# Shaping a minibinder for D-dopachrome decarboxylase

The target, D-dopachrome decarboxylase from Polypteridae: MPFLDLESNIPATRFTDDFVKKLCSSAAEILSKPKERINAVVKAGLPMQIGGSMEPCVILTVSAVTVVSTAELNKEHSAKFFQFLMKELQLSEDRIVLRFCPLETWQVGKKGTVMTFL

The starting binder, 91 residues long: SPAAARLIRALLQNPDFRKFMMRRVRGPYEEELARSPDGSTRAGRARAARRALRRVRRQRGRTPRERRFERALARLDERALGELFRLAFLV

In silico complex, binder last:
């Protein structure tokens, strides 16, 4: 059950429902997870700076069980997420930062319990 | 078992194995779950995973790598197979 948290200073009007659907579909393919298991939140219009610049930018945090746990896996994921974000948001690569957060099943709450027991 | 848990995580960290799971295994698994009256329970899901694997064994056009992955899954007991499917498709 991957979680995508996208933070950006780009205005919220840029992040349509269609964009969110494309982001989830792309993540499902990149992570080899069912699309209906992808969760995404977009936080847009934020005061943000990366690389010392307040120009348009994005920070995407990808949190998941089992699939973001090594440098080798995340190198491949990073290349594909960069390709998606550069294309969809018209950003150069220096305007994108990714964070990969490995999760254990006990860190994911659902149905009043944790995924360890589901 | 700790050994089974380590093997399951190693398989799921293999990109070719994950692609095999999505391409060959997910469809049969979802169909078996849909036919299962107890598919919401851990035990029922594990039984559906075993049934799905039997269907995957009968698929045509599998590559040698895909056959090797199917054989690796066939060695897991039902509980371990269910855990792997849970981590691959539900978590």
């Amino acid at each position: 059950m991957p979680f995508l948290d996208l933070e950006s200073n780009i205005p919220a009007t840029r992040f349509t429902d269609d964009f969110v659907k494309k982001l989830c579909s792309s993540a499902a393919e990149i992570l080899s997870k069912p699309k209906e298991r992808i969760n995404a939140v977009v936080k847009a219009g934020l005061p943000m700076q990366i690389g010392g610049s307040m120009e348009p930018c994005v920070i995407l945090t990808v949190s998941a069980v089992t699939v973001v746990s090594t440098a080798e896996l995340n190198k491949e994921h990073s290349a594909k997420f960069f390709q998606f974000l550069m294309k969809e948001l018209q950003l150069s690569e220096d305007r994108i930062v990714l964070r990969f957060c490995p999760l254990e099943t006990w860190q994911v709450g659902k149905k009043g319990t944790v995924m360890t027991f589901l | 078992s700790p050994a089974a848990a380590r093997l399951i995580r190693a398989l799921l960290q293999n990109p070719d194995f994950r692609k095999f799971m999505m391409r060959r295994v997910r469809g049969p698994y979802e169909e078996e779950l849909a036919r299962s009256p107890d598919g919401s329970t851990r035990a029922g899901r594990a039984r559906a995973a075993r049934r799905a694997l039997r269907r995957v064994r009968r698929q045509r056009g599998r590559t040698p790598r895909e056959r090797r992955f199917e054989r690796a899954l066939a060695r897991l007991d039902e509980r371990a197979l269910g855990e792997l499917f849970r981590l691959a498709f539900l978590v």

The site includes the target's Leu31 to Arg37 stretch, the region from Val65 to Lys80, and both chain ends, Met1 and Met115 to Leu118. Every change is made in the binder, starting from the best design so far. All structures and shifts in binding described here are predictions, not measurements.

## Round 1: Pro15→Leu and Phe85→Gln

Pro15, in helix 2, rests against target Leu73, while Phe85, in helix 5, has no steady target contact. What do leucine and glutamine bring?

Result: The calculation favors the pair, and both are carried forward. Leu15 reaches target Glu76 as well as Leu73, and Gln85 stays out of contact. Leucine's longer nonpolar side chain plausibly covers more surface, though neither change is tested alone.

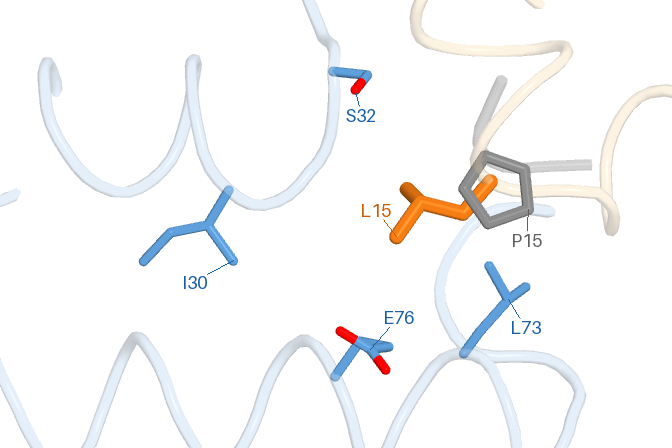
Pro15→Leu near target Ser32, Leu73 and Glu76, with the old side chain gray, the new one orange and target residues blue. In every panel, a dashed line is a polar contact in that particular model; the discussion ignores those that don't recur across predictions.

## Round 2: Arg42→Glu and Phe89→Met

Arg42, in helix 3, hydrogen-bonds to the backbone of target Thr116, and Phe89, in helix 5, lies against target Pro34. How do an acid and a flexible chain compare?

Result: This variant is disfavored. Glu42 has no lasting contact, and Met89 only grazes target Pro34 and Arg37. Either loss could matter: glutamate cannot donate arginine's hydrogen bond, and methionine offers proline no flat ring.

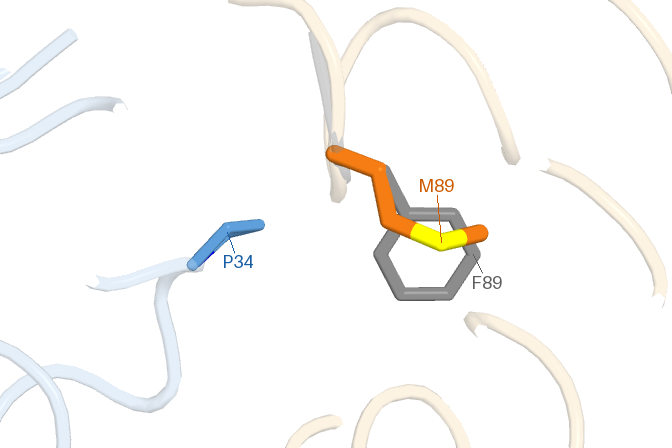
Phe89→Met beside target Pro34.

## Round 3: Leu12→Ile and Val91→Glu

Leu12, in helix 1, touches target Thr66. The terminal Val91 sits against target Val65 and Met115 and makes a backbone hydrogen bond with Met1. What follows from an isomer and a charge?

Result: The calculation strongly disfavors them. It finds no reliable binding arrangement, so contacts cannot explain the result. A charge among nonpolar neighbors may be costly, but isoleucine could also be responsible.

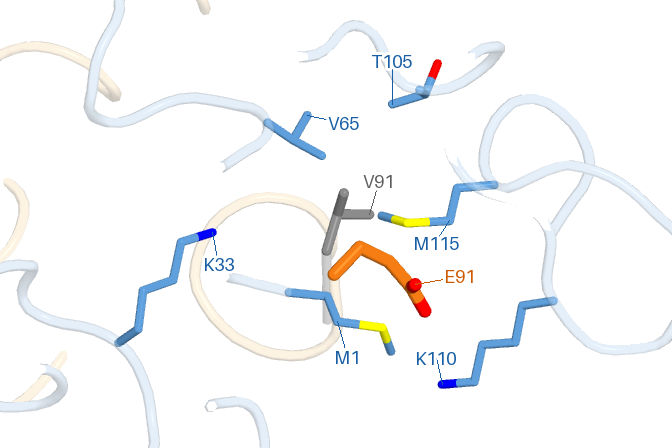
Val91→Glu among target Met1, Val65 and Met115.

## Round 4: Leu12→Ile and Leu87→Ala

Leu12 meets target Thr66 with its side chain, whereas Leu87, in helix 5, bonds to target Lys33 through its backbone. How much do their shapes matter?

Result: The pair is heavily disfavored. Both contacts survive, but others shift, including a lost bond between binder Ala88 and target Lys33. Isoleucine branches closer to the backbone and alanine is much smaller, so subtle packing defects are possible.

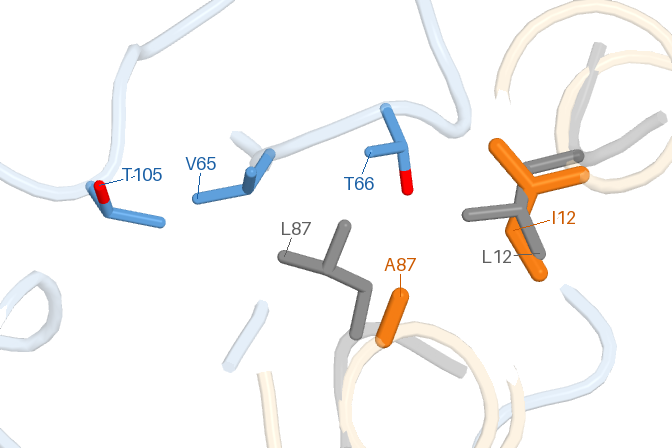
Leu87→Ala and Leu12→Ile near target Val65, Thr66 and Thr105.

## Round 5: Leu12→Pro and Arg42→Tyr

What if rings replace both Leu12, beside target Thr66, and Arg42, bonded to the target's Thr116 backbone?

Result: Again the variant is strongly disfavored. Pro12 still touches target Thr66, Tyr42 finds no steady partner, and contacts along helices 1 and 2 rearrange. Proline may distort the helix. Every replacement of Leu12 accompanies a large predicted setback, suggesting that leucine's shape matters, although each comes with a second change.

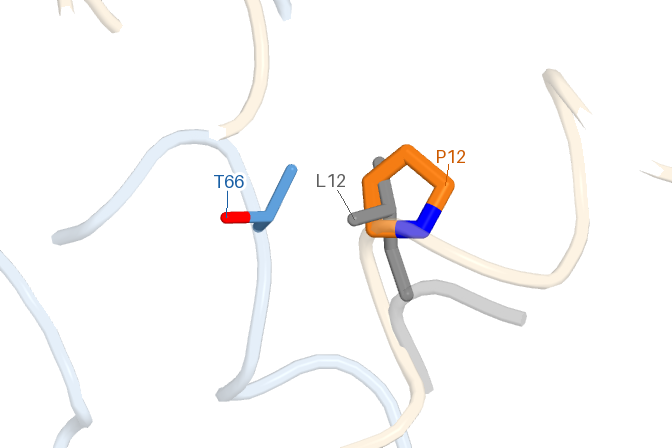
Leu12→Pro beside target Thr66.

## Round 6: Arg9→Lys and Phe89→Trp

Arg9, in helix 1, can form a salt bridge with target Glu104, and Phe89 covers target Pro34. What happens when each keeps its chemical class?

Result: The calculation is indifferent, and neither change is kept. Lys9 makes no steady contact, while Trp89 stays against Pro34. The salt bridge appears dispensable, and a larger aromatic ring seems acceptable.

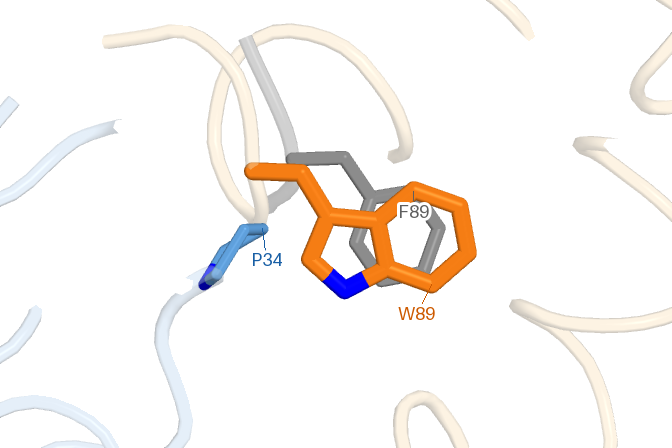
Phe89→Trp beside target Pro34.

## Round 7: Arg18→Val and Arg45→Lys

Arg18, in helix 2, leans on target Val67 and lies near the like-charged Lys33. Arg45, in helix 3, hydrogen-bonds to the backbone of target Leu118. Where does shortening both lead?

Result: They are sharply disfavored, and no trustworthy complex emerges. Valine may lack the reach needed at position 18, but there are no reliable contacts to confirm this or to separate the changes.

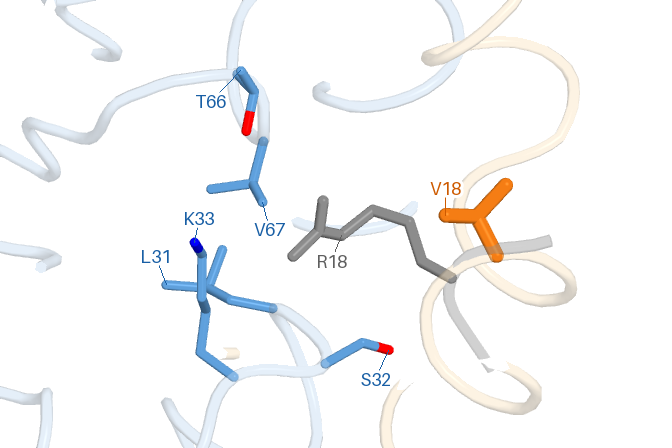
Arg18→Val, laid onto the earlier design's pose, near target Leu31, Lys33 and Val67.

## Round 8: Gln13→Glu and Arg62→Lys

Gln13, in helix 1, touches target Thr70, and Arg62 sits in a loop with no regular target partner. Does turning the amide into an acid register?

Result: The variant is neither favored nor disfavored, so it is set aside. Glu13 keeps Thr70, hydrogen-bonds to target Ser69 and touches Leu73, while Lys62 remains uninvolved. Added contacts need not improve predicted binding.

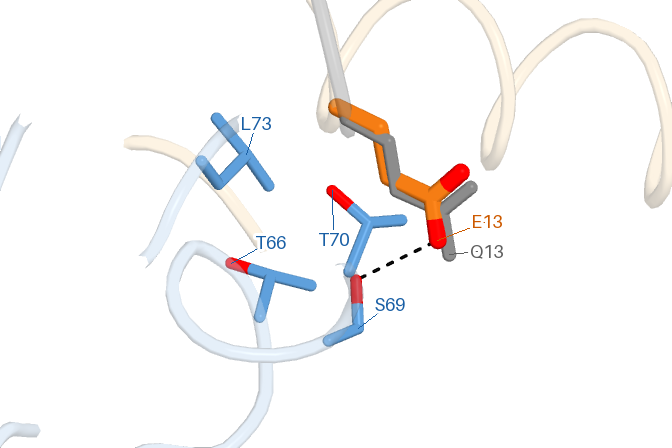
Gln13→Glu near target Ser69, Thr70 and Leu73.

## Round 9: Gln13→Arg and Leu90→Phe

Gln13 meets target Thr70, while Leu90, in helix 5, just brushes target Met1, Arg37 and Met115. What does extra bulk do?

Result: The calculation shows no real preference, and both are dropped. Arg13 touches target Thr70 and Leu73, and Phe90 settles against Arg37, Met115 and Leu118. Position 13 seems to tolerate either charge; why the fuller packing earns nothing is unclear.

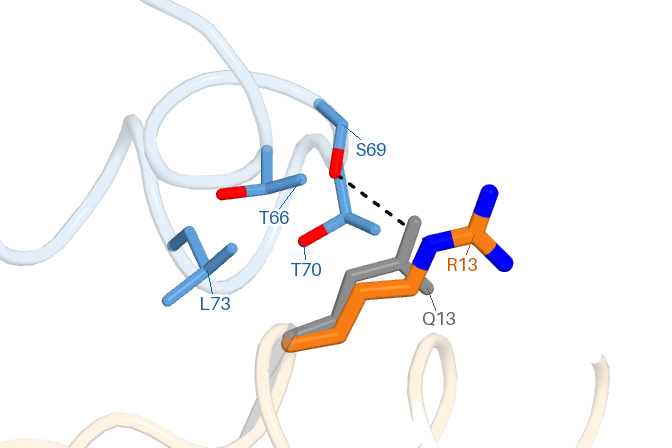
Gln13→Arg near target Ser69, Thr70 and Leu73.

## Round 10: Gln13→Ser and Lys19→Leu

Gln13 lies against target Thr70, and Lys19, in helix 2, sits near another positive charge, target Lys80. How do a shorter residue and an uncharged one fare?

Result: They are disfavored. Ser13 hydrogen-bonds to target Ser69 but loses Thr70, and Leu19 only skims target Ser32. Lost packing at position 13 may outweigh any relief from repulsion, or leucine may suit position 19 poorly.

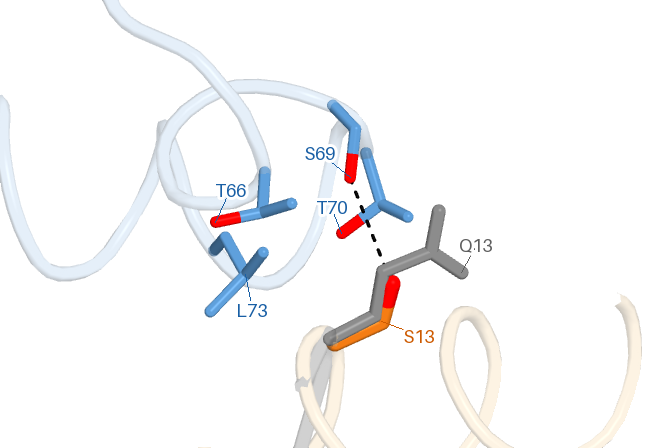
Gln13→Ser near target Ser69, Thr70 and Leu73.

## Round 11: Gln13→Glu and Arg26→Tyr

Gln13 touches target Thr70. Arg26, in helix 2, rests on target Pro34 and forms a salt bridge with Glu36. What comes of pairing glutamate with an aromatic ring?

Result: This pair is favored and joins the best design so far. Glu13 repeats its contacts from round 8, and Tyr26 lies against Pro34 while hydrogen-bonding to Glu36. Since Glu13 brought no gain in that earlier pairing, tyrosine is the likelier contributor, its ring suiting proline and its hydroxyl the carboxylate.

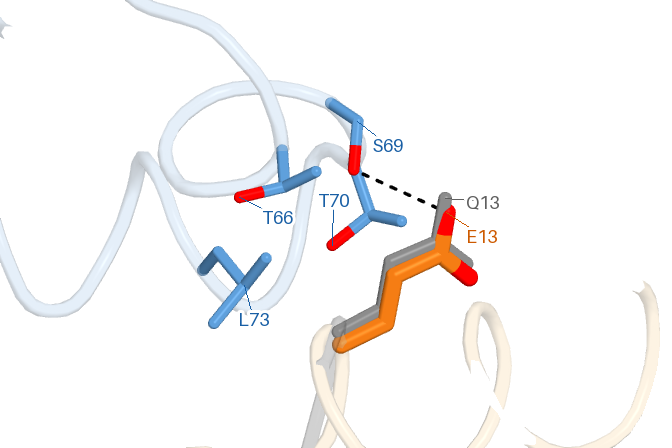
Gln13→Glu beside target Ser69, Thr70 and Leu73.

## Round 12: Tyr26→Ala and Glu30→Asn

Tyr26 engages target Pro34 and Glu36, while Glu30, also in helix 2, places its negative charge near Glu36. What is the effect of removing both ring and charge?

Result: The calculation disfavors it. Neither new residue holds a target contact. Losing tyrosine's packing and hydrogen bond probably costs more than any eased repulsion returns.

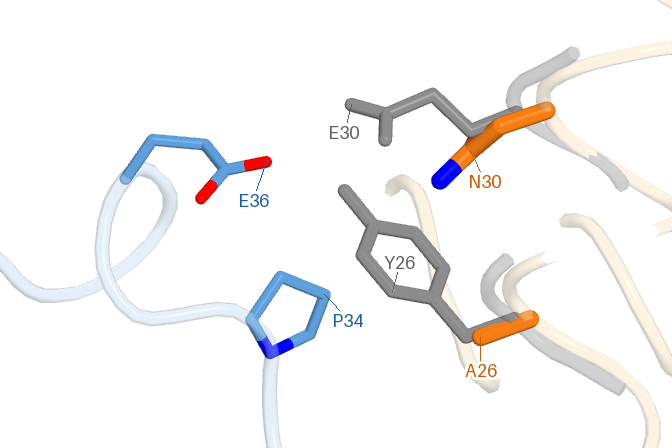
Tyr26→Ala and Glu30→Asn near target Pro34 and Glu36.

## Round 13: Arg62→Lys and Phe69→His

Neither the binder's loop residue Arg62 nor its Phe69, in helix 4, has a steady target contact. Does changing them matter?

Result: The calculation rates the variant about level, and it is not adopted. Both new residues also make no steady contact, which probably explains the indifference.

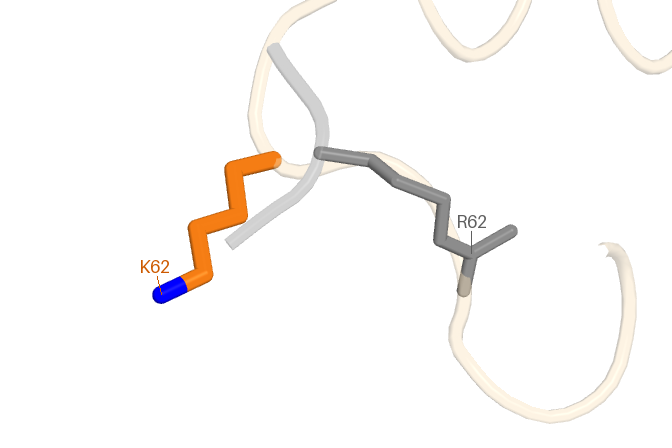
Arg62→Lys, with no target residue close enough to draw.

## Round 14: Arg42→His and Arg45→Leu

These arginines hydrogen-bond to the backbone of the target's tail, at Thr116 and Leu118 respectively. How do histidine and leucine behave there?

Result: Neither version is favored, so the arginines stay. Both bonds disappear, but His42 nestles against target Phe117 and Leu118, and Leu45 lightly touches Leu118. Packing may compensate for the lost bonds.

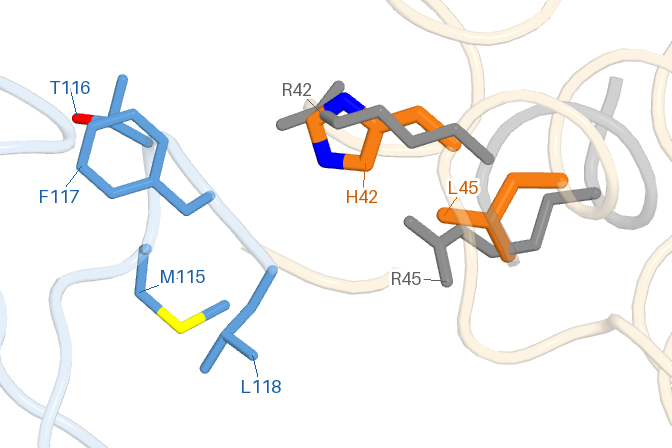
Arg42→His and Arg45→Leu beside target Thr116, Phe117 and Leu118.

## Round 15: Tyr26→Ala and Val91→Ala

Tyr26 contacts target Pro34 and Glu36, and Val91 contacts target Met1, Val65 and Met115. What happens when both shrink to a methyl group?

Result: The double alanine is disfavored. Ala26 loses both partners, and Ala91 keeps only the backbone bond to Met1. Reduced packing at either position could account for it.

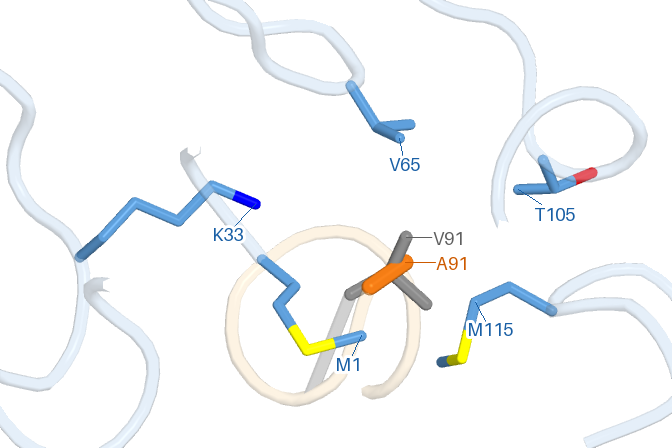
Val91→Ala among target Met1, Val65 and Met115.

## Round 16: Arg42→Thr and Leu87→Ala

Arg42 bonds to the backbone of target Thr116, and Leu87's backbone bonds to target Lys33. How do smaller side chains fare here?

Result: The calculation disfavors them. Ala87 preserves its bond, while Thr42, like glutamate and tyrosine before it, makes no steady contact. Leaving position 42 without a partner is a plausible cost, though alanine may share the blame.

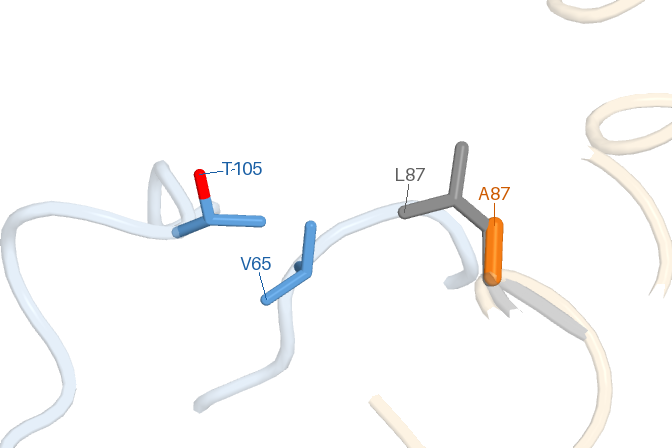
Leu87→Ala near target Val65 and Thr105.

## The overall best design

The design from round 11 finishes ahead, with a confidently predicted interface. It differs from the start by Gln13→Glu, Pro15→Leu, Arg26→Tyr and Phe85→Gln.

Its sequence: SPAAARLIRALLENLDFRKFMMRRVYGPYEEELARSPDGSTRAGRARAARRALRRVRRQRGRTPRERRFERALARLDERALGELQRLAFLV

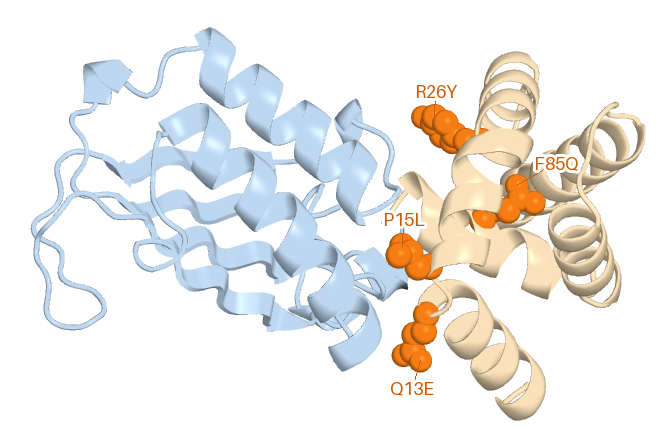
The final complex, with the target pale blue, the binder pale orange and side chains that differ from the start as orange spheres.

## What this target wants

Because changes come in pairs, preferences at single positions remain inferences. Along target Thr66 to Glu76, the predictions favor leucine at binder positions 12 and 15, a long side chain at 13, and keeping Arg18 against Val67. Around target Pro34, where binder Met22 also rests, they favor an aromatic ring at 89 and tyrosine at 26, whose hydroxyl reaches Glu36.

At the target's tail, binder position 42 does best with a partner, through arginine's hydrogen bond or histidine's packing, while Arg45 appears replaceable. The binder's own end supplies backbone bonds to target Met1, Lys33 and Arg37, and is best left with Leu87 and a nonpolar Val91 against target Val65 and Met115.

The predictions argue against replacing Leu12, shortening positions 13, 18, 26 or 87, and shrinking or charging position 91. Removing a like charge shows no benefit when a neighboring contact is sacrificed with it.